Q: The target is a DUF3297 family protein from Comamonadaceae. What part of its surface does the binder cover?

A: A patch made mostly of loops, with a little helix and strand, where charged side chains mingle with hydrophobic ones. All structures and effects on binding here come from computation, not experiment.

Q: Here is the target: MSESNATRPALPDHLSIDPRSPHHVAAVFEHDIGIRFNGKERSDVEEYCVSEGWIKVPAGKTVDRKGRPLLLKLKGQVEAFYR

And the starting binder, a nanobody: QVQLQESGGGLVQAGGSLRLSCAASGNIFRFANMGWYRQAPGKERELVASITRGGDTNYADSVKGRFTISRDNAKNTVYLQMNSLKPEDTAVYYCAAVVGSRGNPDGIDEEDVDYWGQGTQVTVSS

How does it sit?

A: Numbering runs sequentially along each chain, not by an antibody scheme. The binder's CDR1 loop lies against target Ile17 and Phe29, CDR2 reaches target Glu46, and CDR3 spans target Ile17 to Arg20, Glu46, Arg68 and Pro69. Each step mutates the best binder so far, the incumbent.

Q: With leucine in place of Ser101, in CDR3, is the predicted binding stronger or weaker?

A: Much weaker. Serine hydrogen-bonds to target Glu46 and rests against target Pro69. Leucine is bulkier and has no hydroxyl to offer the carboxylate, a plausible cause, though the variant cannot be placed reliably.

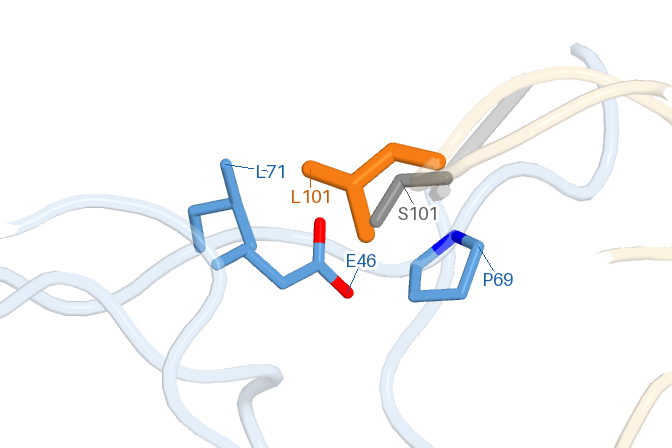
Leucine in place of Ser101, overlaid on the earlier pose near target Glu46, Pro69 and Leu71, with the old side chain gray, the new orange and the target blue. The close-ups each come from a single predicted structure, whose polar contacts are dashed; the text counts only contacts that most of the models share.

Q: Does proline in place of Val99, in CDR3, reduce the hold on the target?

A: Yes, the modelled hold is reduced. Valine makes hydrophobic contact with target Ile17 and Pro19. Proline restricts the backbone and may spoil that fit, but its pose is uncertain.

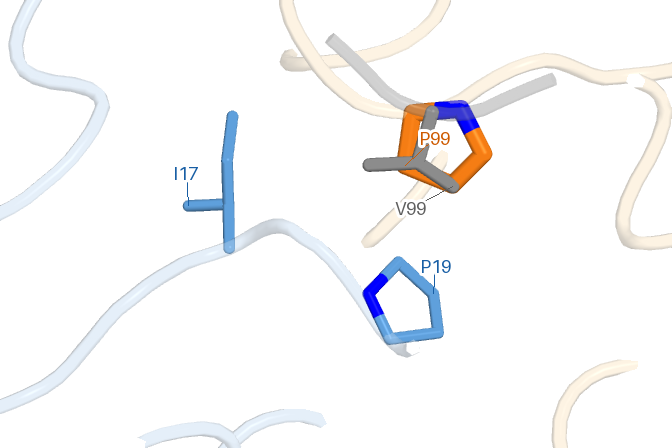
Proline in place of Val99, with target Ile17 and Pro19.

Q: True or false: tyrosine in place of Gly100, the next residue, strengthens binding.

A: False; predicted binding gets far weaker. Glycine only grazes target Ile17 and Glu46. No dependable pose emerges for tyrosine, so it is only an inference that the ring lacks room or that the loop needs glycine's flexibility.

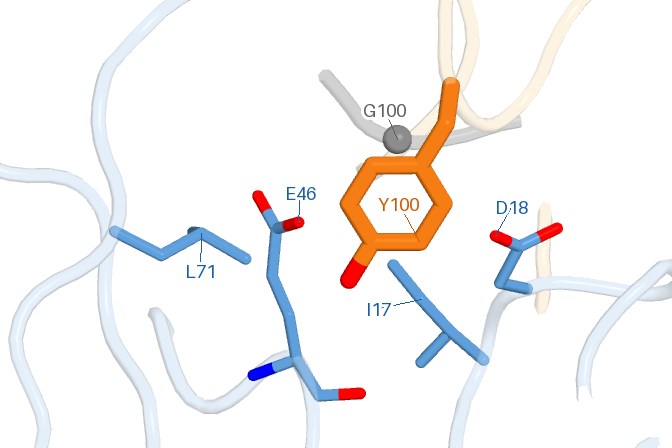
Tyrosine in place of Gly100, overlaid on the earlier pose near target Ile17, Asp18, Glu46 and Leu71.

Q: Does glutamine in place of Ser101 give a stronger or weaker binder?

A: Weaker, by prediction, and the pose is again doubtful. Glutamine could donate a hydrogen bond to target Glu46 as serine does, so polarity alone seems insufficient. Size probably matters too.

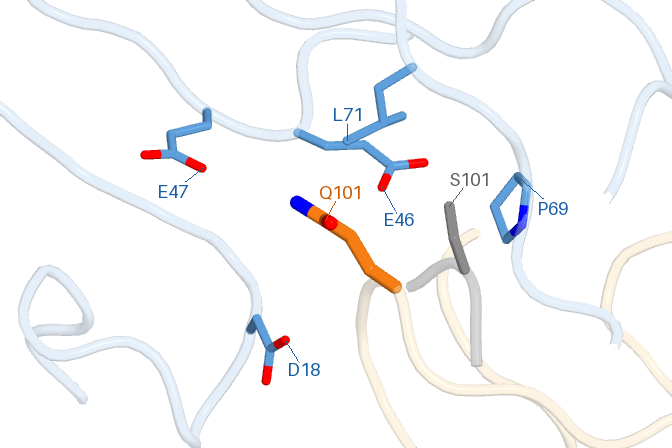
Glutamine in place of Ser101, with target Glu46, Pro69 and Leu71.

Q: Do isoleucine in place of Arg30, in CDR1, and tyrosine in place of Arg102, in CDR3, loosen the hold?

A: Yes, the computed hold drops sharply. Arg30 only brushes target Ile33 and Ser43, while Arg102 forms a salt bridge with target Asp18 and leans on target Arg20. Tyrosine cannot keep that bridge, but with paired mutations and no trustworthy pose, the cause stays open.

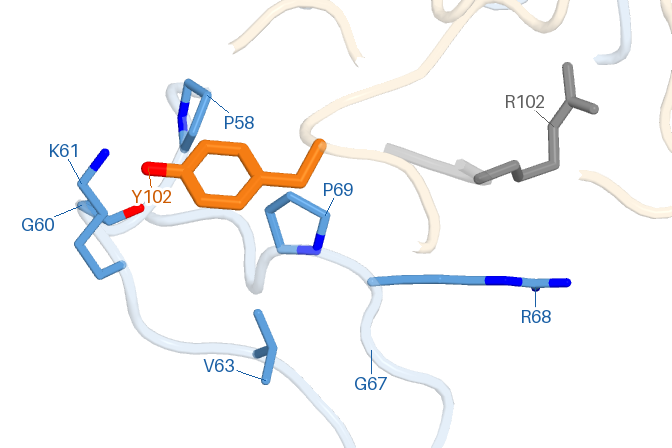
Tyrosine in place of Arg102, overlaid on the earlier pose near target Lys61, Val63, Arg68 and Pro69.

Q: True or false: lysine in place of both Arg30 and Arg102 strengthens binding.

A: True, predicted binding improves, and this becomes the incumbent. Lys30 just skims target Ile33. Lys102 keeps the bridge to target Asp18 and, though still near target Arg20, no longer presses against it, which may ease repulsion. Binder Val113 gains a backbone hydrogen bond to that arginine, while binder Gln1 loses its bond to target Glu30. Neither lysine can be credited alone.

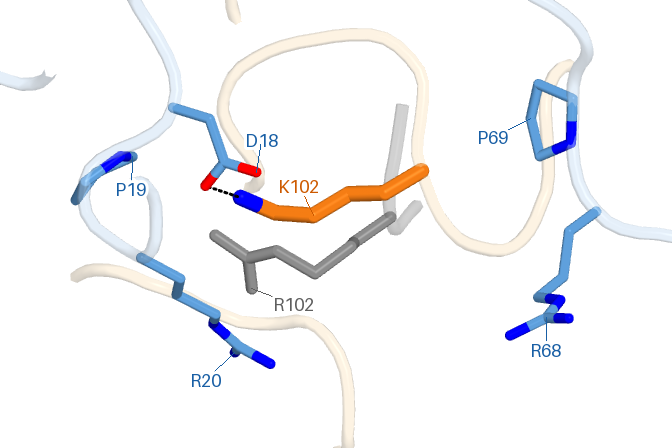
Lysine in place of Arg102, with target Asp18, Pro19 and Arg20.

Q: Is the variant with leucine in place of Phe31, in CDR1, stronger or weaker than the incumbent?

A: Weaker in the model. Leucine keeps phenylalanine's contact with target Ile17 and adds target Phe29, but binder Ser101 loses touch with target Leu71 and binder Asn27 switches backbone partners. The broader ring may seat the loops better.

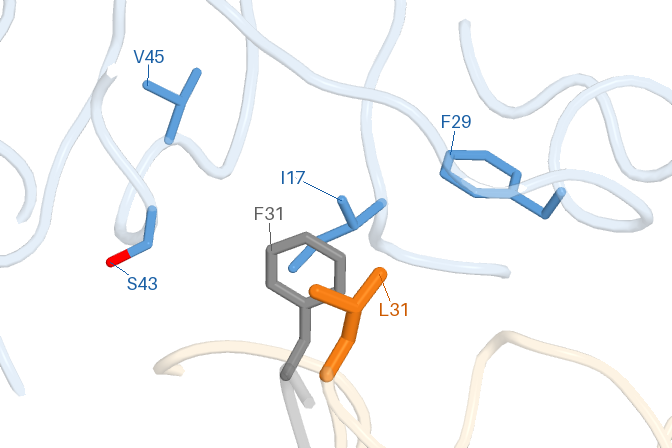
Leucine in place of Phe31, with target Ile17, Phe29, Ser43 and Val45.

Q: Do proline in place of Asn104 and valine in place of Pro105, both in CDR3, reduce the hold?

A: No, the predicted hold becomes firmer, and both are carried forward. Position 104 has no lasting target contact before or after. Pro105 meets only target Pro69, whereas valine also reaches target Lys61 and Val63. That wider nonpolar contact plausibly helps, although the new proline may contribute by shaping the loop.

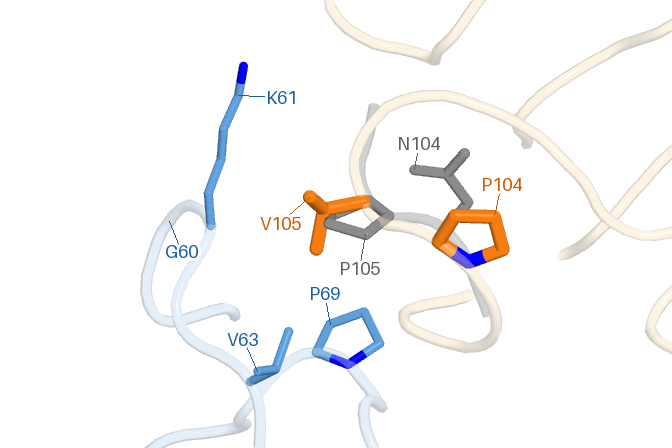
Proline in place of Asn104 and valine in place of Pro105, with target Lys61, Val63 and Pro69.

Q: True or false: tyrosine in place of Asp112, in CDR3, strengthens binding.

A: False; computed binding is essentially unchanged, so aspartate stays. In this design, either residue hydrogen-bonds to target Arg20 through its own backbone, which may explain why the side chain matters little.

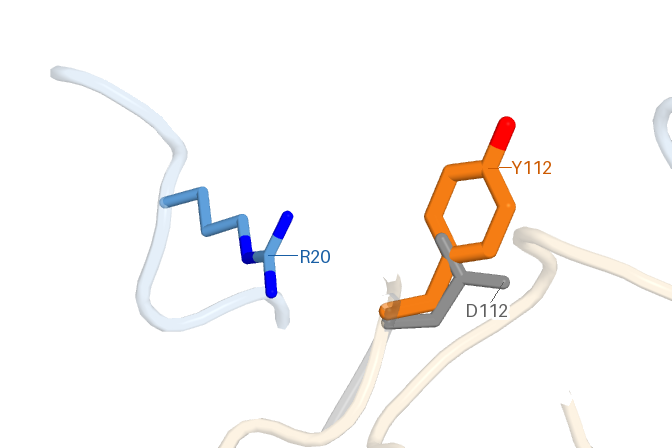
Tyrosine in place of Asp112, with target Arg20.

Q: Stronger or weaker with alanine in place of Gly26, in CDR1, and arginine in place of Gly103, in CDR3?

A: Far weaker, as modelled. Position 26 trades a glancing contact with target Phe29 for one with target Asp32, and binder Asn27 and Ile28 lose their grip on that phenylalanine. Gly103 grazes target Gly67 and Pro69; arginine also brushes target Arg68, bringing positive charges together. Either mutation could be responsible.

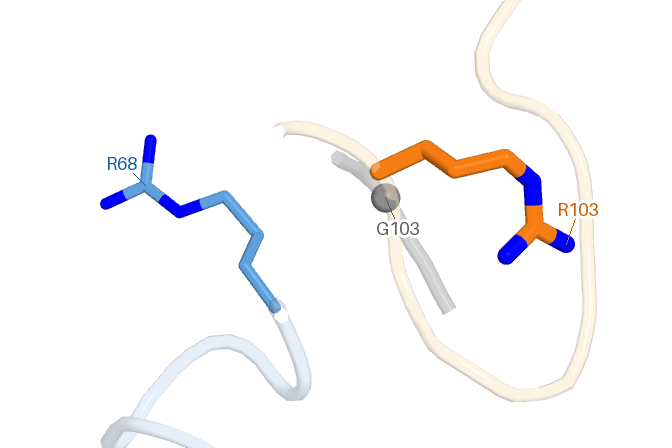
Arginine in place of Gly103, with target Arg68.

Q: Does tyrosine in place of Gly54, in CDR2, weaken the hold?

A: No, the hold is predicted to tighten, giving a new incumbent. Glycine makes no steady contact, while tyrosine lies against target Gly60 and Lys61 and hydrogen-bonds to the Gly60 backbone. It seems to recruit unused surface. Binder Gln1 and Lys30 also gain hydrogen bonds, to target Glu30 and Ser43 respectively.

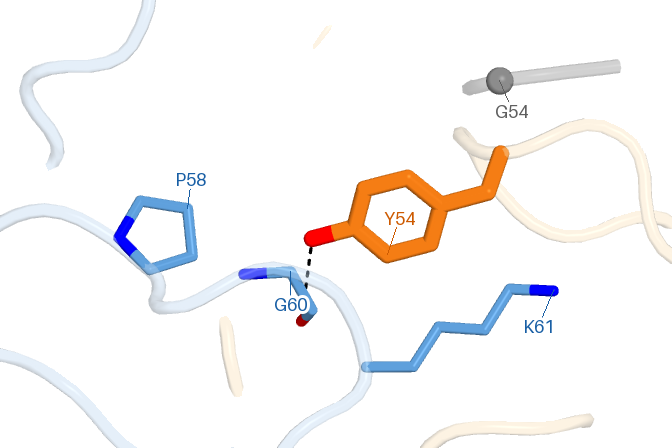
Tyrosine in place of Gly54, with target Pro58, Gly60 and Lys61.

Q: True or false: phenylalanine in place of Ala32, in CDR1, strengthens binding.

A: True, modelled binding improves, and the mutation is kept. Neither residue touches the target consistently. Binder Asn27 shifts its hydrogen bond from target His31 to the Glu30 backbone and settles against that histidine, while binder Tyr54 loses its bond and packing with target Gly60. The contacts do not clearly explain the gain; the ring may act by reshaping the binder's loops.

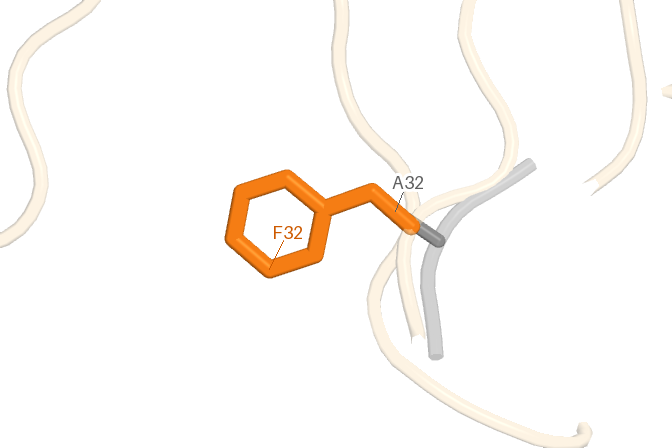
Phenylalanine in place of Ala32, with no target residue near enough to draw.

Q: On this incumbent, is leucine in place of Phe31 stronger or weaker?

A: Weaker again, by prediction. The ring now touches target Ile17, Asp44, Val45 and Glu46, and leucine keeps only Ile17 and Asp44. Binder Asn27 loses its bonds to target Phe29 and Glu30, though it gains one to target Ile33 and binder Gln1 picks up target Ala26. Hydrophobicity alone apparently cannot replace the ring.

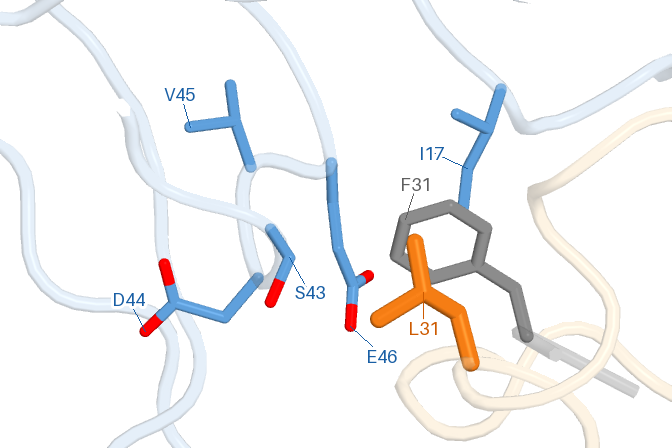
Leucine in place of Phe31, with target Ile17, Asp44, Val45 and Glu46.

Q: Does lysine in place of Arg53, in CDR2, reduce the hold?

A: No, the computed hold is about the same, and arginine remains. Both form a salt bridge with target Glu46, suggesting that charge matters more than shape here. Binder Tyr54 regains its bond to target Gly60 without evident benefit.

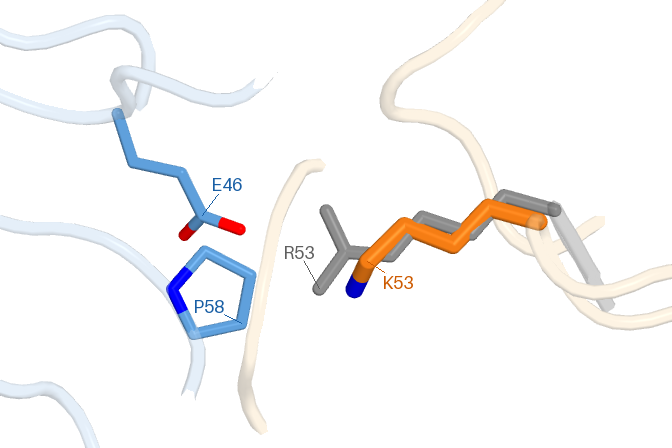
Lysine in place of Arg53, with target Glu46 and Pro58.

Q: True or false: alanine in place of Asn27, in CDR1, strengthens binding.

A: False; predicted binding gets weaker. The backbone bond to target Phe29 survives, but the hydrogen bond to target Glu30 and the packing against target His31 and Asp32 vanish. Alanine is probably too short and nonpolar to stand in, and a new backbone bond between binder Val105 and target Gly67 does not compensate.

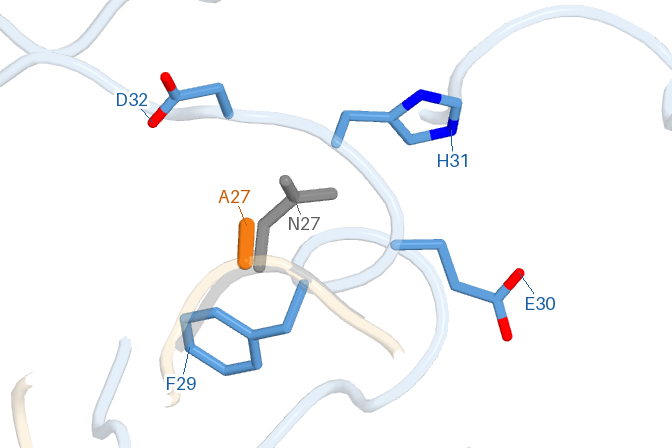
Alanine in place of Asn27, with target Phe29, Glu30, His31 and Asp32.

Q: Stronger or weaker with arginine in place of Lys102 and proline in place of Val105, both starting residues?

A: Much weaker in the prediction. Arginine keeps the bridge to target Asp18 but presses on target Arg20 again. Proline gives up valine's contacts with target Lys61, Val63 and Pro69, and binder Ser101 loses target Glu46 and Pro69. Gains elsewhere, including a salt bridge from binder Asp112 to target Arg20, fall short. The two mutations' shares cannot be separated.

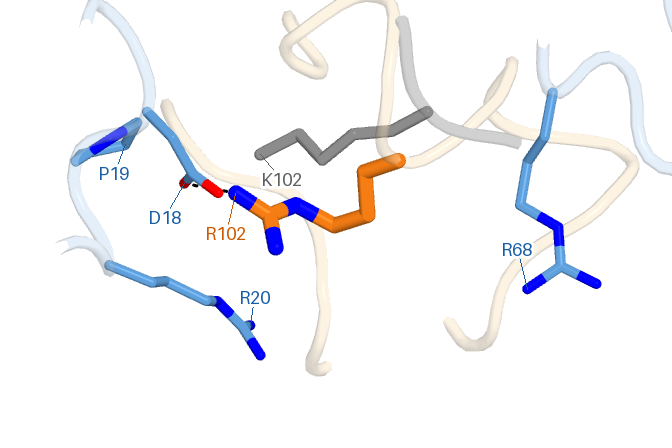
Arginine in place of Lys102, with target Asp18, Pro19, Arg20 and Arg68.

Q: Does proline in place of Tyr54 loosen the hold?

A: Yes, the modelled hold is greatly reduced. Tyrosine by now only skims target Pro58 and Gly60; proline makes no stable contact, and binder Val105 loses target Lys61. Such light contacts hardly explain so large a drop, so proline may also distort CDR2.

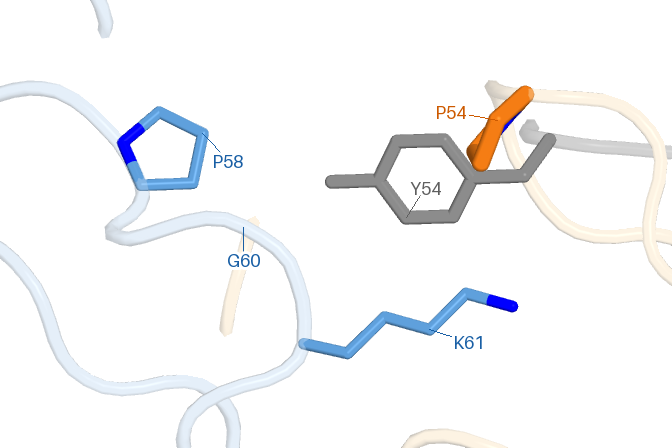
Proline in place of Tyr54, with target Pro58, Gly60 and Lys61.

Q: True or false: arginine in place of Gly103, with isoleucine in place of Tyr115 at the end of CDR3, strengthens binding.

A: False; computed binding gets far weaker. Like the glycine, arginine brushes target Arg68 and Pro69, but it adds a like charge. Isoleucine loses tyrosine's contact with target Pro19, and binder Val105 slips off target Lys61. Both variants containing Arg103 fare badly, but neither isolates it.

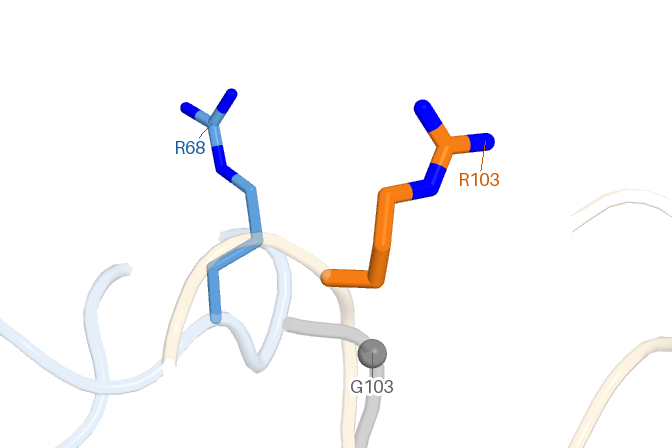
Arginine in place of Gly103, with target Arg68.

Q: Does tyrosine in place of Ser101 make a stronger or weaker binder?

A: A far weaker one, by prediction. Tyrosine keeps the backbone bond to target Glu46 and the contacts with target Pro69 and Leu71, and adds target Pro58, Leu70 and a bond to the Gly60 backbone. Yet serine's side-chain bond to Glu46 is gone. As with leucine and glutamine, the site seems to prefer a small hydroxyl-bearing residue, even over extra contacts.

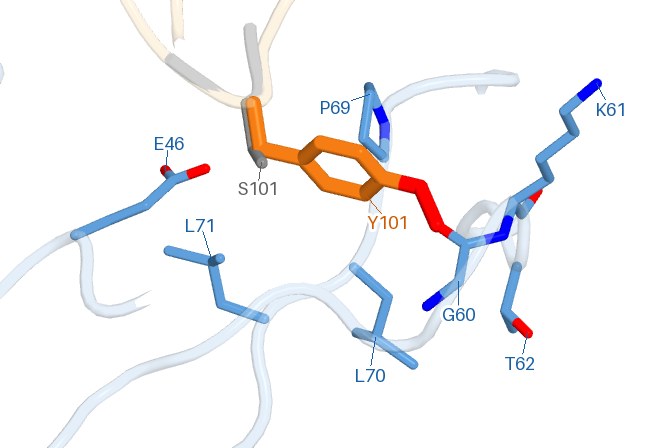
Tyrosine in place of Ser101, with target Glu46, Gly60, Pro69, Leu70 and Leu71.

Q: Which design is best overall?

A: The incumbent carrying Lys30, Phe32, Tyr54, Lys102, Pro104 and Val105. It is predicted to bind far better than the start, with a confidently modelled interface.

Its sequence is: QVQLQESGGGLVQAGGSLRLSCAASGNIFKFFNMGWYRQAPGKERELVASITRYGDTNYADSVKGRFTISRDNAKNTVYLQMNSLKPEDTAVYYCAAVVGSKGPVDGIDEEDVDYWGQGTQVTVSS

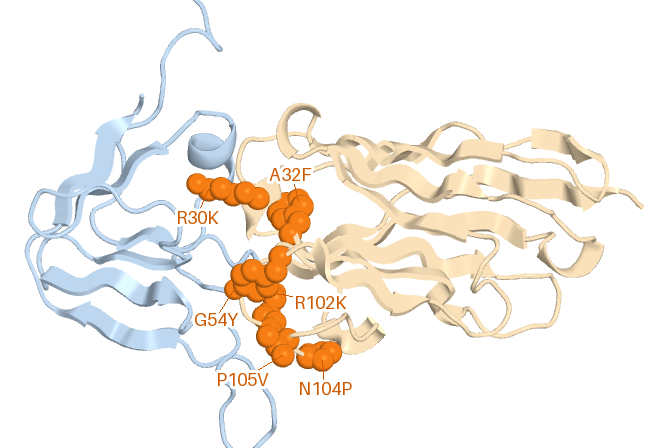
The final complex, with the target pale blue, the binder pale orange and side chains that differ from the start as orange spheres.

Q: What does this target want from a binder?

A: The predictions favor meeting target Glu46 with a small serine at binder position 101 and a positive residue at 53, either arginine or lysine. They favor an aromatic ring at 31 and valine at 99 against target Ile17, and asparagine at 27 along target Phe29 to Asp32.

The best design also has lysine at 102 bridging target Asp18, valine at 105 on target Lys61, Val63 and Pro69, and tyrosine at 115 on target Pro19, though these are only tested in paired mutations. Target Arg20 is held by the backbone of binder residues 111 to 113 and a salt bridge from binder Asp114. Aromatic residues at 32 and 54 are favored despite little direct contact in the final model.

The predictions argue against larger residues at 100 or 101, proline at 54 or 99, leucine at 31, alanine at 27 and, less certainly, arginine at 103 beside target Arg68.